# Nanobody variants against a Flavobacteriales arsenate reductase

The target was arsenate reductase from a Flavobacteriales bacterium.

Target sequence: MLKATFFYLKTCDTCRRILKELSVPDGLVLREIKTSPVTPTELENIKDHFASYEELFNKRAVKFRSIDSSSFKDVDYKKLLLSDYTFLKRPVLLMEDKAFAGNSKATVLQMMLALKQK

Starting nanobody, numbered sequentially along the chain: QVQLQESGGGLVQPGGSLRLSCAASGLTFSDYNMGWFRQAPGKEREFVAMILGFVRYTDYADSVKGRFTISRDNGKNTVYLQMDSLKPEDTAVYYCAAKSVDEVWGSFTPEGGSWGQGTQVTVSS

This is the structural model for those sequences.
Amino acid sequence: MLKATFFYLKTCDTCRRILKELSVPDGLVLREIKTSPVTPTELENIKDHFASYEELFNKRAVKFRSIDSSSFKDVDYKKLLLSDYTFLKRPVLLMEDKAFAGNSKATVLQMMLALKQK
Amino acid sequence: QVQLQESGGGLVQPGGSLRLSCAASGLTFSDYNMGWFRQAPGKEREFVAMILGFVRYTDYADSVKGRFTISRDNGKNTVYLQMDSLKPEDTAVYYCAAKSVDEVWGSFTPEGGSWGQGTQVTVSS
Repeated sequence: MLKATFFYLKTCDTCRRILKELSVPDGLVLREIKTSPVTPTELENIKDHFASYEELFNKRAVKFRSIDSSSFKDVDYKKLLLSDYTFLKRPVLLMEDKAFAGNSKATVLQMMLALKQK
Repeated sequence: QVQLQESGGGLVQPGGSLRLSCAASGLTFSDYNMGWFRQAPGKEREFVAMILGFVRYTDYADSVKGRFTISRDNGKNTVYLQMDSLKPEDTAVYYCAAKSVDEVWGSFTPEGGSWGQGTQVTVSS
């Protein structure tokens, strides 16, 4: 009985590969974050599995290049994450007891293994 | 309670310029992201520009990049939209919007935000 949410972008190659390779069971919720941005409550639920909002933050976002982050506290990353969907790392997998964020090979493997353990 | 009042709209020829103002009250200005939206007759309200409250950052719709400039004056609790090289396609009612930095801004009609009543911009030869 899987209770999990997969936050993704339609234009994300890693996201599409994961969705194509999964025999996705009942109970996985798919959430496209451009058209339905992560809410403050959902972001907090994800963040609870990480040390900081900075760990969820996509520093390679084009819009970030113009932002002076030299004096940022972690709450400033939270405010940016809420301001534009491009600042969230993707994909994000949120399960009842764990979460994963990003597209590194190691992270993607962990997501795939977690989804297969149902 | 947050109150927003737009001004500066009017009739202008193509290629002309206007500066819109939005005076804000009932808020701590730096705690709010501010933006401009517009609605042409028969169309949905669309995003034009936004400016963050807590860091120097602006963003624009592709249709106005390079022609419009959003700015804010924290001493006057006022947001501006400088509109240059105006085109007939820019004809619309322009609305000021405010939303807390702790809420989701959203790409369209930000739920839970505050809106002004709008100011008409007409670009016609």

Nothing here was measured: every structure and outcome is a computed prediction.

## 1. Positions 55 and 57

Changing the binder's valine 55 to tryptophan and tyrosine 57 to glutamate was predicted to be strongly deleterious. In the starting design, these CDR2 residues lay against the target, Val55 on Phe72 and Tyr57 on Lys63 and Ile67. The variant could not be placed reliably. Added bulk at 55 or the loss of the ring at 57 could each have been responsible.

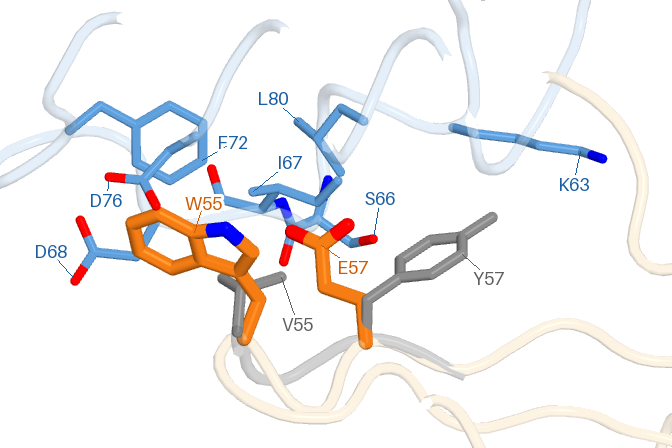
Valine 55 to tryptophan and tyrosine 57 to glutamate, overlaid on the earlier pose near target Lys63, Ile67 and Phe72, with old side chains gray, new ones orange and target residues blue. Each close-up shows one of several predicted models, with close polar atoms joined by dashes; only those that persist from model to model count as bonds in the text.

## 2. Positions 104 and 106

Valine 104 to threonine with glycine 106 to alanine, both in CDR3, was predicted to boost binding. Val104 had rested against the target's Pro37, Thr39 and Pro40. Threonine, similar in shape but carrying a hydroxyl, instead hydrogen-bonded to the backbone of target Val38. Ala106 reached target Pro37, where glycine had made no lasting contact, and the binder's Val55 picked up target Ile67. Either change could have supplied the gain, and both entered the running best.

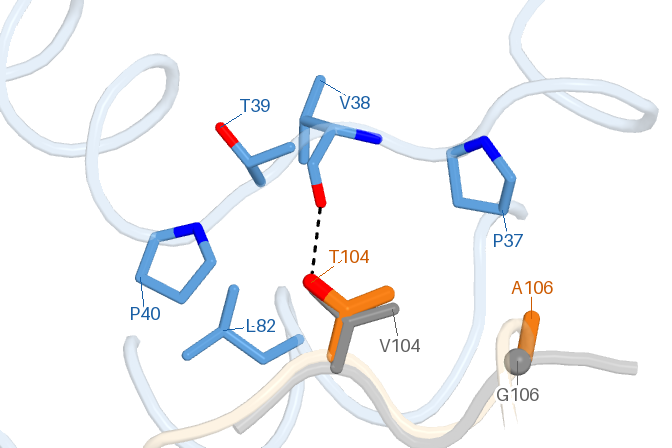
Valine 104 to threonine and glycine 106 to alanine beside target Pro37, Val38, Thr39 and Pro40.

## 3. Positions 54 and 59

Phenylalanine 54 to lysine with aspartate 59 to serine was far inferior by the score. In CDR2, Phe54 had lain across the target's helical residues Asp76, Lys79 and Leu80. Asp59 had formed a salt bridge with target Lys63, though it also sat near the like-charged Asp84. No dependable pose emerged, and the cost of losing the ring could not be separated from that of losing the bridge.

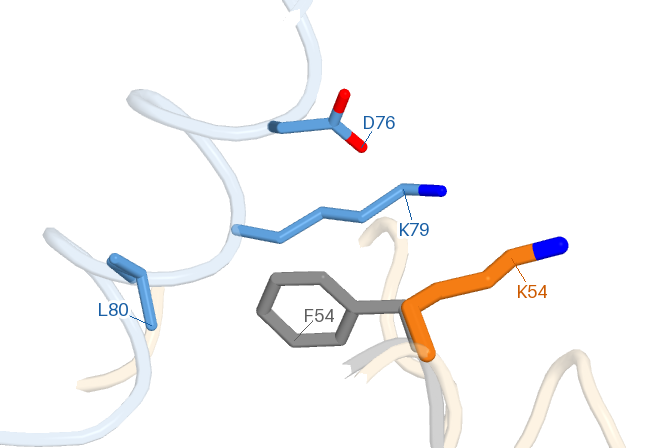
Phenylalanine 54 to lysine, overlaid on the earlier pose beside target Asp76, Lys79 and Leu80.

## 4. Position 57

Tyrosine 57 to phenylalanine was predicted to be neutral. The ring still met target Lys63 and Ile67, suggesting that the hydroxyl contributed little. Elsewhere, the binder's Phe54 lost its contact with target Asp76. The running best kept tyrosine.

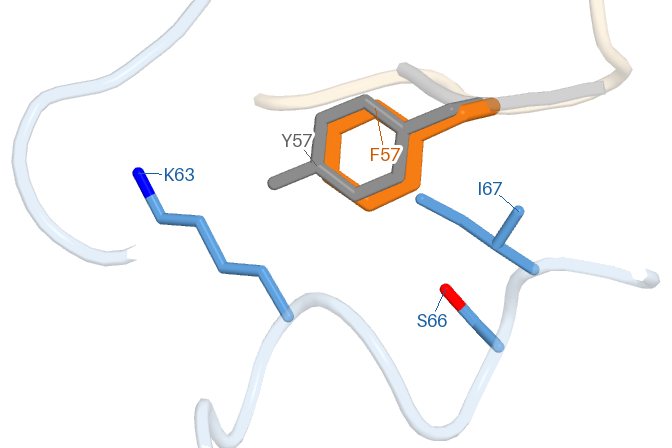
Tyrosine 57 to phenylalanine beside target Lys63, Ser66 and Ile67.

## 5. Position 108

Phenylalanine 108 to leucine, in CDR3, was predicted to be beneficial and was carried forward. Neither side chain touched the target consistently, so the contacts did not explain the gain. An effect on how the loop sat was possible but unproven.

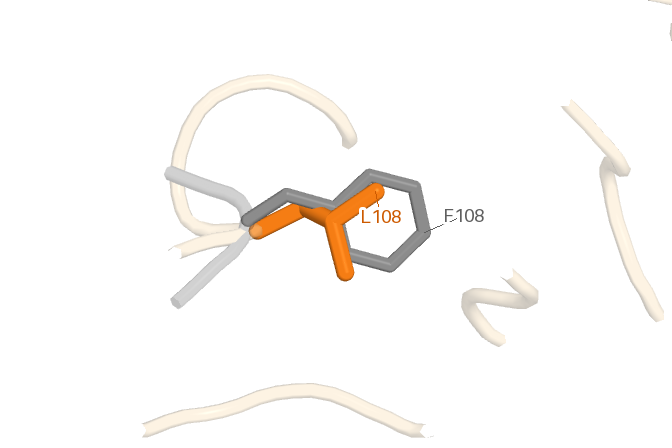
Phenylalanine 108 to leucine, with no target residue near enough to draw.

## 6. Positions 52 and 102

With leucine 52 to phenylalanine and aspartate 102 to leucine, the nanobody was predicted to bind much more weakly. Leu52, in CDR2, had only grazed target Leu80 and Ser83, whereas phenylalanine pressed against both. Asp102, in CDR3, had brushed target Pro40, Lys79 and Leu82, and its replacement settled against Lys78 and Lys79.

The fuller contact was therefore no guide to the outcome. Removing a negative charge near lysines may have been costly, or the new ring may have crowded the interface.

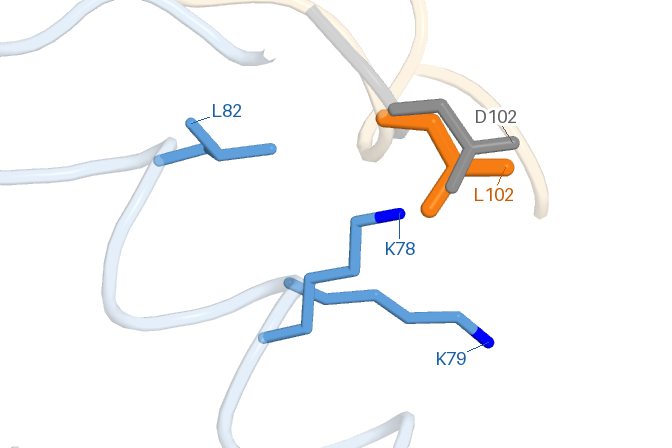
Aspartate 102 to leucine beside target Lys78, Lys79 and Leu82.

## 7. Positions 103 and 105

Glutamate 103 to methionine with tryptophan 105 to tyrosine, both in CDR3, was predicted to diminish binding sharply. Glu103 had been marginal, just reaching target Pro40 and Leu82. Trp105 had leaned on target Ser83 and made a main-chain hydrogen bond to the backbone of Leu82. The variant's placement was uncertain. Tyrosine could in principle make the same bond, so the larger indole may have helped hold the loop in position, although the change at 103 could also have been at fault.

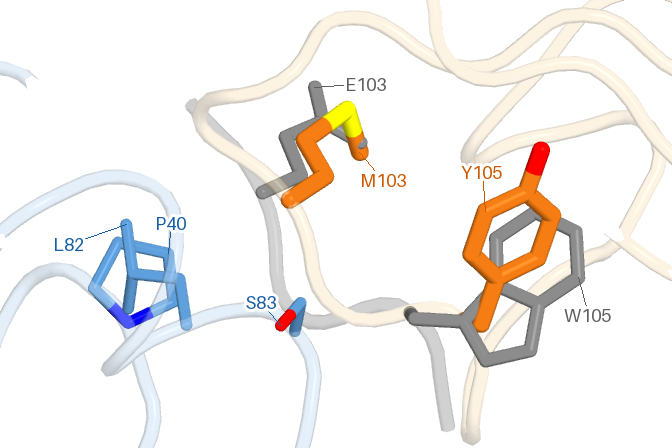
Tryptophan 105 to tyrosine and glutamate 103 to methionine near target Pro40, Leu82 and Ser83.

## 8. Positions 56 and 57

Arginine 56 to glutamate with tyrosine 57 to tryptophan was markedly inferior by the score. Either residue at 56 only skimmed target Ser66. Trp57 kept the contacts with target Lys63 and Ile67, extended onto Ser66, and hydrogen-bonded to Ser66 and the Lys63 backbone. Meanwhile the binder's Val55 lost target Phe72. The larger ring may have shifted CDR2, or the charge reversal may have been unfavorable; the new hydrogen bonds evidently did not compensate.

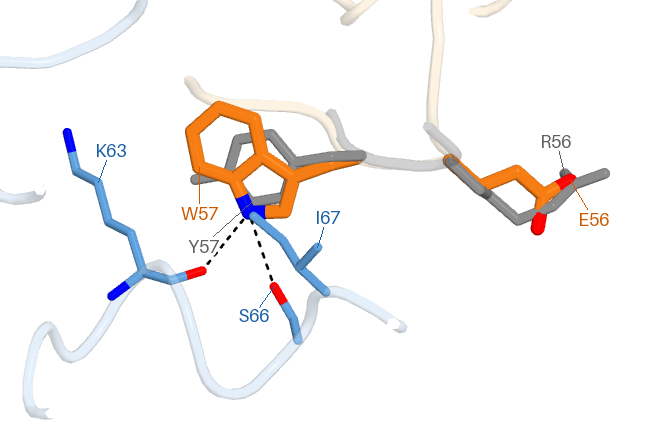
Tyrosine 57 to tryptophan and arginine 56 to glutamate beside target Lys63, Ser66 and Ile67.

## 9. Position 57

Tyrosine 57 to phenylalanine, now in the design carrying Leu108, was again predicted to be neutral. Both rings lay against target Lys63 and Ile67, consistent with a largely nonpolar contact involving the isoleucine and the lysine's hydrocarbon stem. The running best was unchanged.

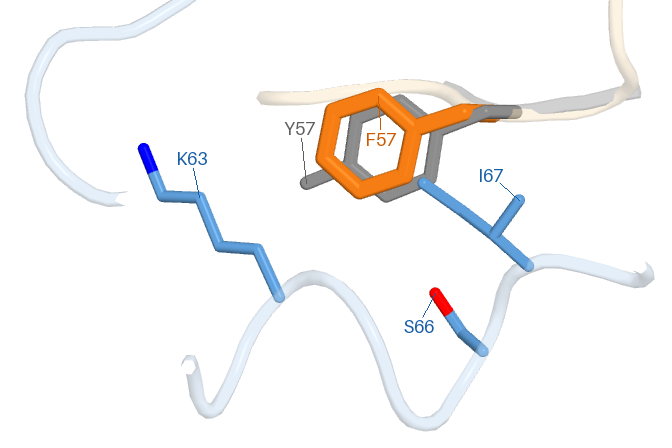
Tyrosine 57 to phenylalanine with target Lys63, Ser66 and Ile67.

## 10. Positions 55 and 101

The combination of valine 55 to isoleucine and valine 101 to aspartate was predicted to be highly deleterious. Val55 had nestled against target Ile67 and Phe72, and Val101, in CDR3, against Lys79. No trustworthy complex was obtained. An aspartate near a lysine might look attractive, but it would replace a nonpolar contact with a charge that is costly to bury. The extra carbon at 55 could also have mattered.

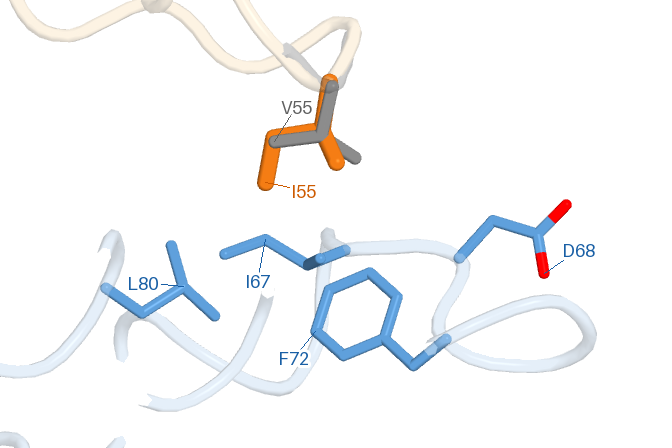
Valine 55 to isoleucine, overlaid on the earlier pose near target Ile67, Phe72 and Leu80.

## 11. Position 54

Phenylalanine 54 to glutamine, on its own, was predicted to diminish binding greatly. The ring had covered target Asp76, Lys79 and Leu80, and without it the nanobody found no convincing position. This patch probably needed a broad nonpolar face, despite its charged residues.

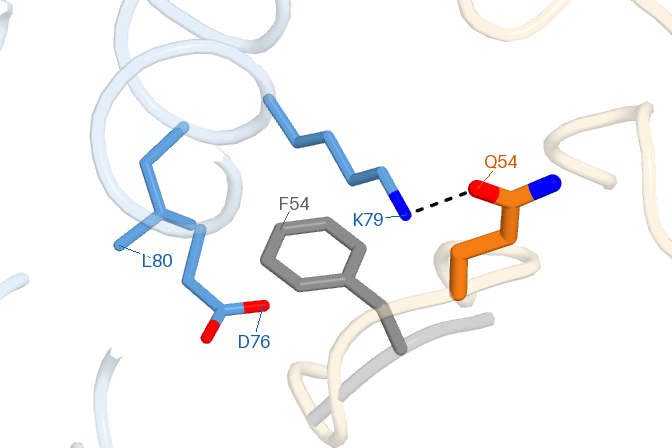
Phenylalanine 54 to glutamine near target Asp76, Lys79 and Leu80.

## 12. Position 54

Phenylalanine 54 to asparagine was far inferior by the score. The modelled pose was again unreliable. A short amide could hardly span target Asp76, Lys79 and Leu80 as the ring had, which fitted the results with glutamine and with the lysine-containing variant.

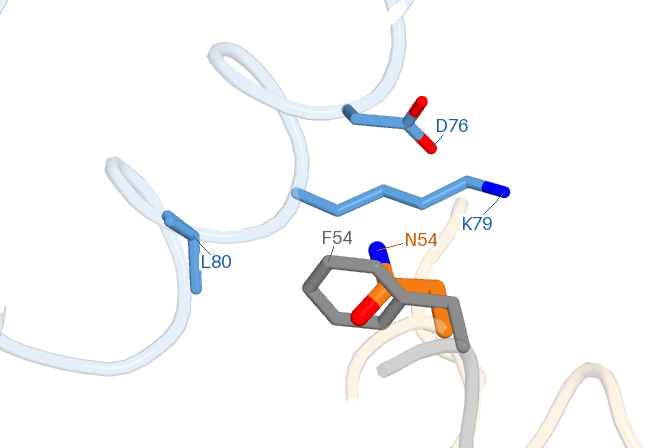
Phenylalanine 54 to asparagine, overlaid on the earlier pose beside target Asp76, Lys79 and Leu80.

## 13. Position 57

The variant with tyrosine 57 to aspartate was predicted to bind far more weakly. It gave up the ring that had rested on target Lys63 and Ile67, and no clear binding mode remained. As in the earlier glutamate-containing variant, a possible attraction to Lys63 apparently could not replace the nonpolar contact.

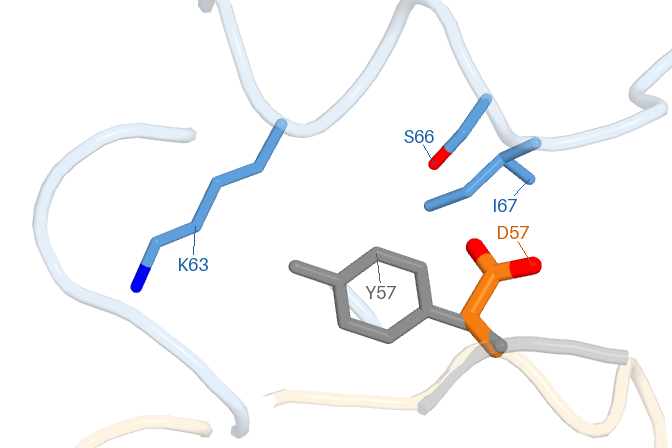
Tyrosine 57 to aspartate, overlaid on the earlier pose beside target Lys63, Ser66 and Ile67.

## 14. Position 55

Valine 55 to tyrosine was predicted to be severely deleterious. Valine had fitted against the target's loop residues Ile67 and Phe72, whereas the variant could not be positioned with any certainty. Space there was probably tight. Every enlargement at 55 had fared badly, though only this one was tested alone.

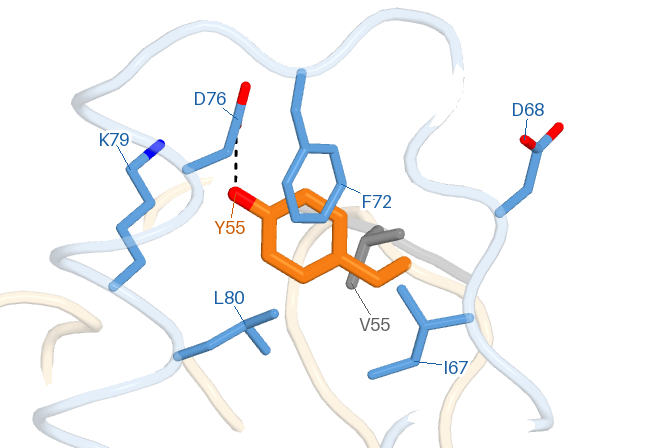
Valine 55 to tyrosine near target Ile67, Asp68, Phe72 and Leu80.

## 15. Positions 57 and 104

Tyrosine 57 to phenylalanine with threonine 104 to proline was inferior by the score. Phe57 preserved the contacts with target Lys63 and Ile67. Pro104 touched target Pro40 but lacked threonine's hydrogen bond to the Val38 backbone. Because Phe57 alone had been neutral in this same design, proline was the likely cause, through the missing bond or its constraint on the loop.

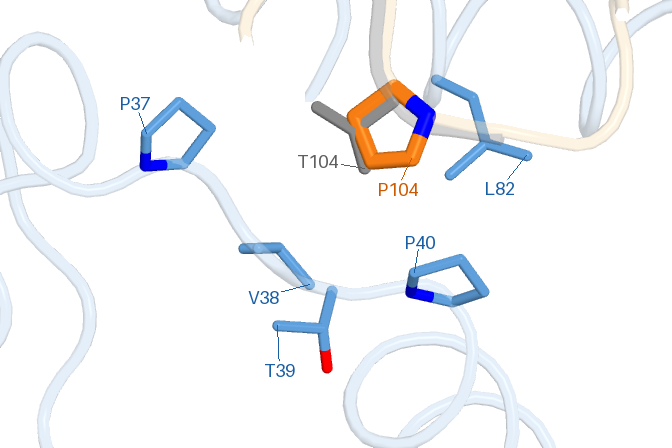
Threonine 104 to proline beside target Pro37, Val38, Thr39 and Pro40.

## 16. Positions 29 and 57

Phenylalanine 29 to leucine with tyrosine 57 to phenylalanine was predicted to be beneficial, and both changes joined the running best. Position 29, in CDR1, had no persistent target contact before or after. Phe57 stayed against target Lys63 and Ile67, while the binder's Val55 lost Ile67. The earlier neutrality of Phe57 pointed to Leu29, or to the pairing, but the contacts offered no explanation.

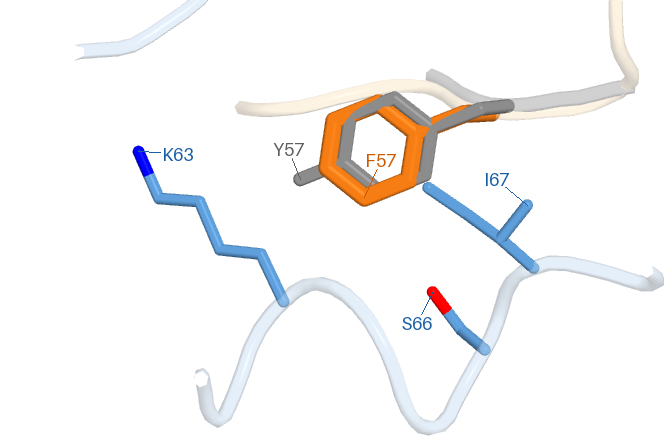
Tyrosine 57 to phenylalanine next to target Lys63, Ser66 and Ile67.

## The final design and the target's preferences

That variant was the best overall, far superior to the start by the score, and its interface was modelled with confidence. It carried Leu29, Phe57, Thr104, Ala106 and Leu108.

Final sequence: QVQLQESGGGLVQPGGSLRLSCAASGLTLSDYNMGWFRQAPGKEREFVAMILGFVRFTDYADSVKGRFTISRDNGKNTVYLQMDSLKPEDTAVYYCAAKSVDETWASLTPEGGSWGQGTQVTVSS

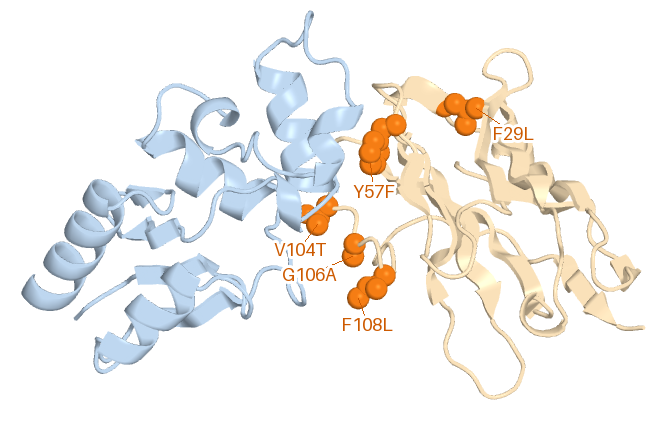
The final complex, with the target pale blue, the binder pale orange and side chains differing from the start as orange spheres.

In CDR2, the predictions favored phenylalanine at 54 over the target's Asp76, Lys79 and Leu80, a compact valine at 55 against Phe72, and phenylalanine or tyrosine at 57 against Lys63 and Ile67. The binder's Asp59 kept its salt bridge to target Lys63, though its value was never isolated.

In CDR3, they favored Val101 against target Lys79, Thr104 bonded to the backbone of target Val38, and Trp105 beside target Leu82 and Ser83, along with alanine at 106. All of that evidence came from paired changes. Away from the interface, the preferred designs had leucine at 108 and 29, for reasons that remained unclear.

The predictions argued against polar residues at 54, bulk at 55, acids at 57 and probably proline at 104. Extra contacts alone were not enough: the variants that added them at 52, 102 or 57 were predicted to bind much more weakly.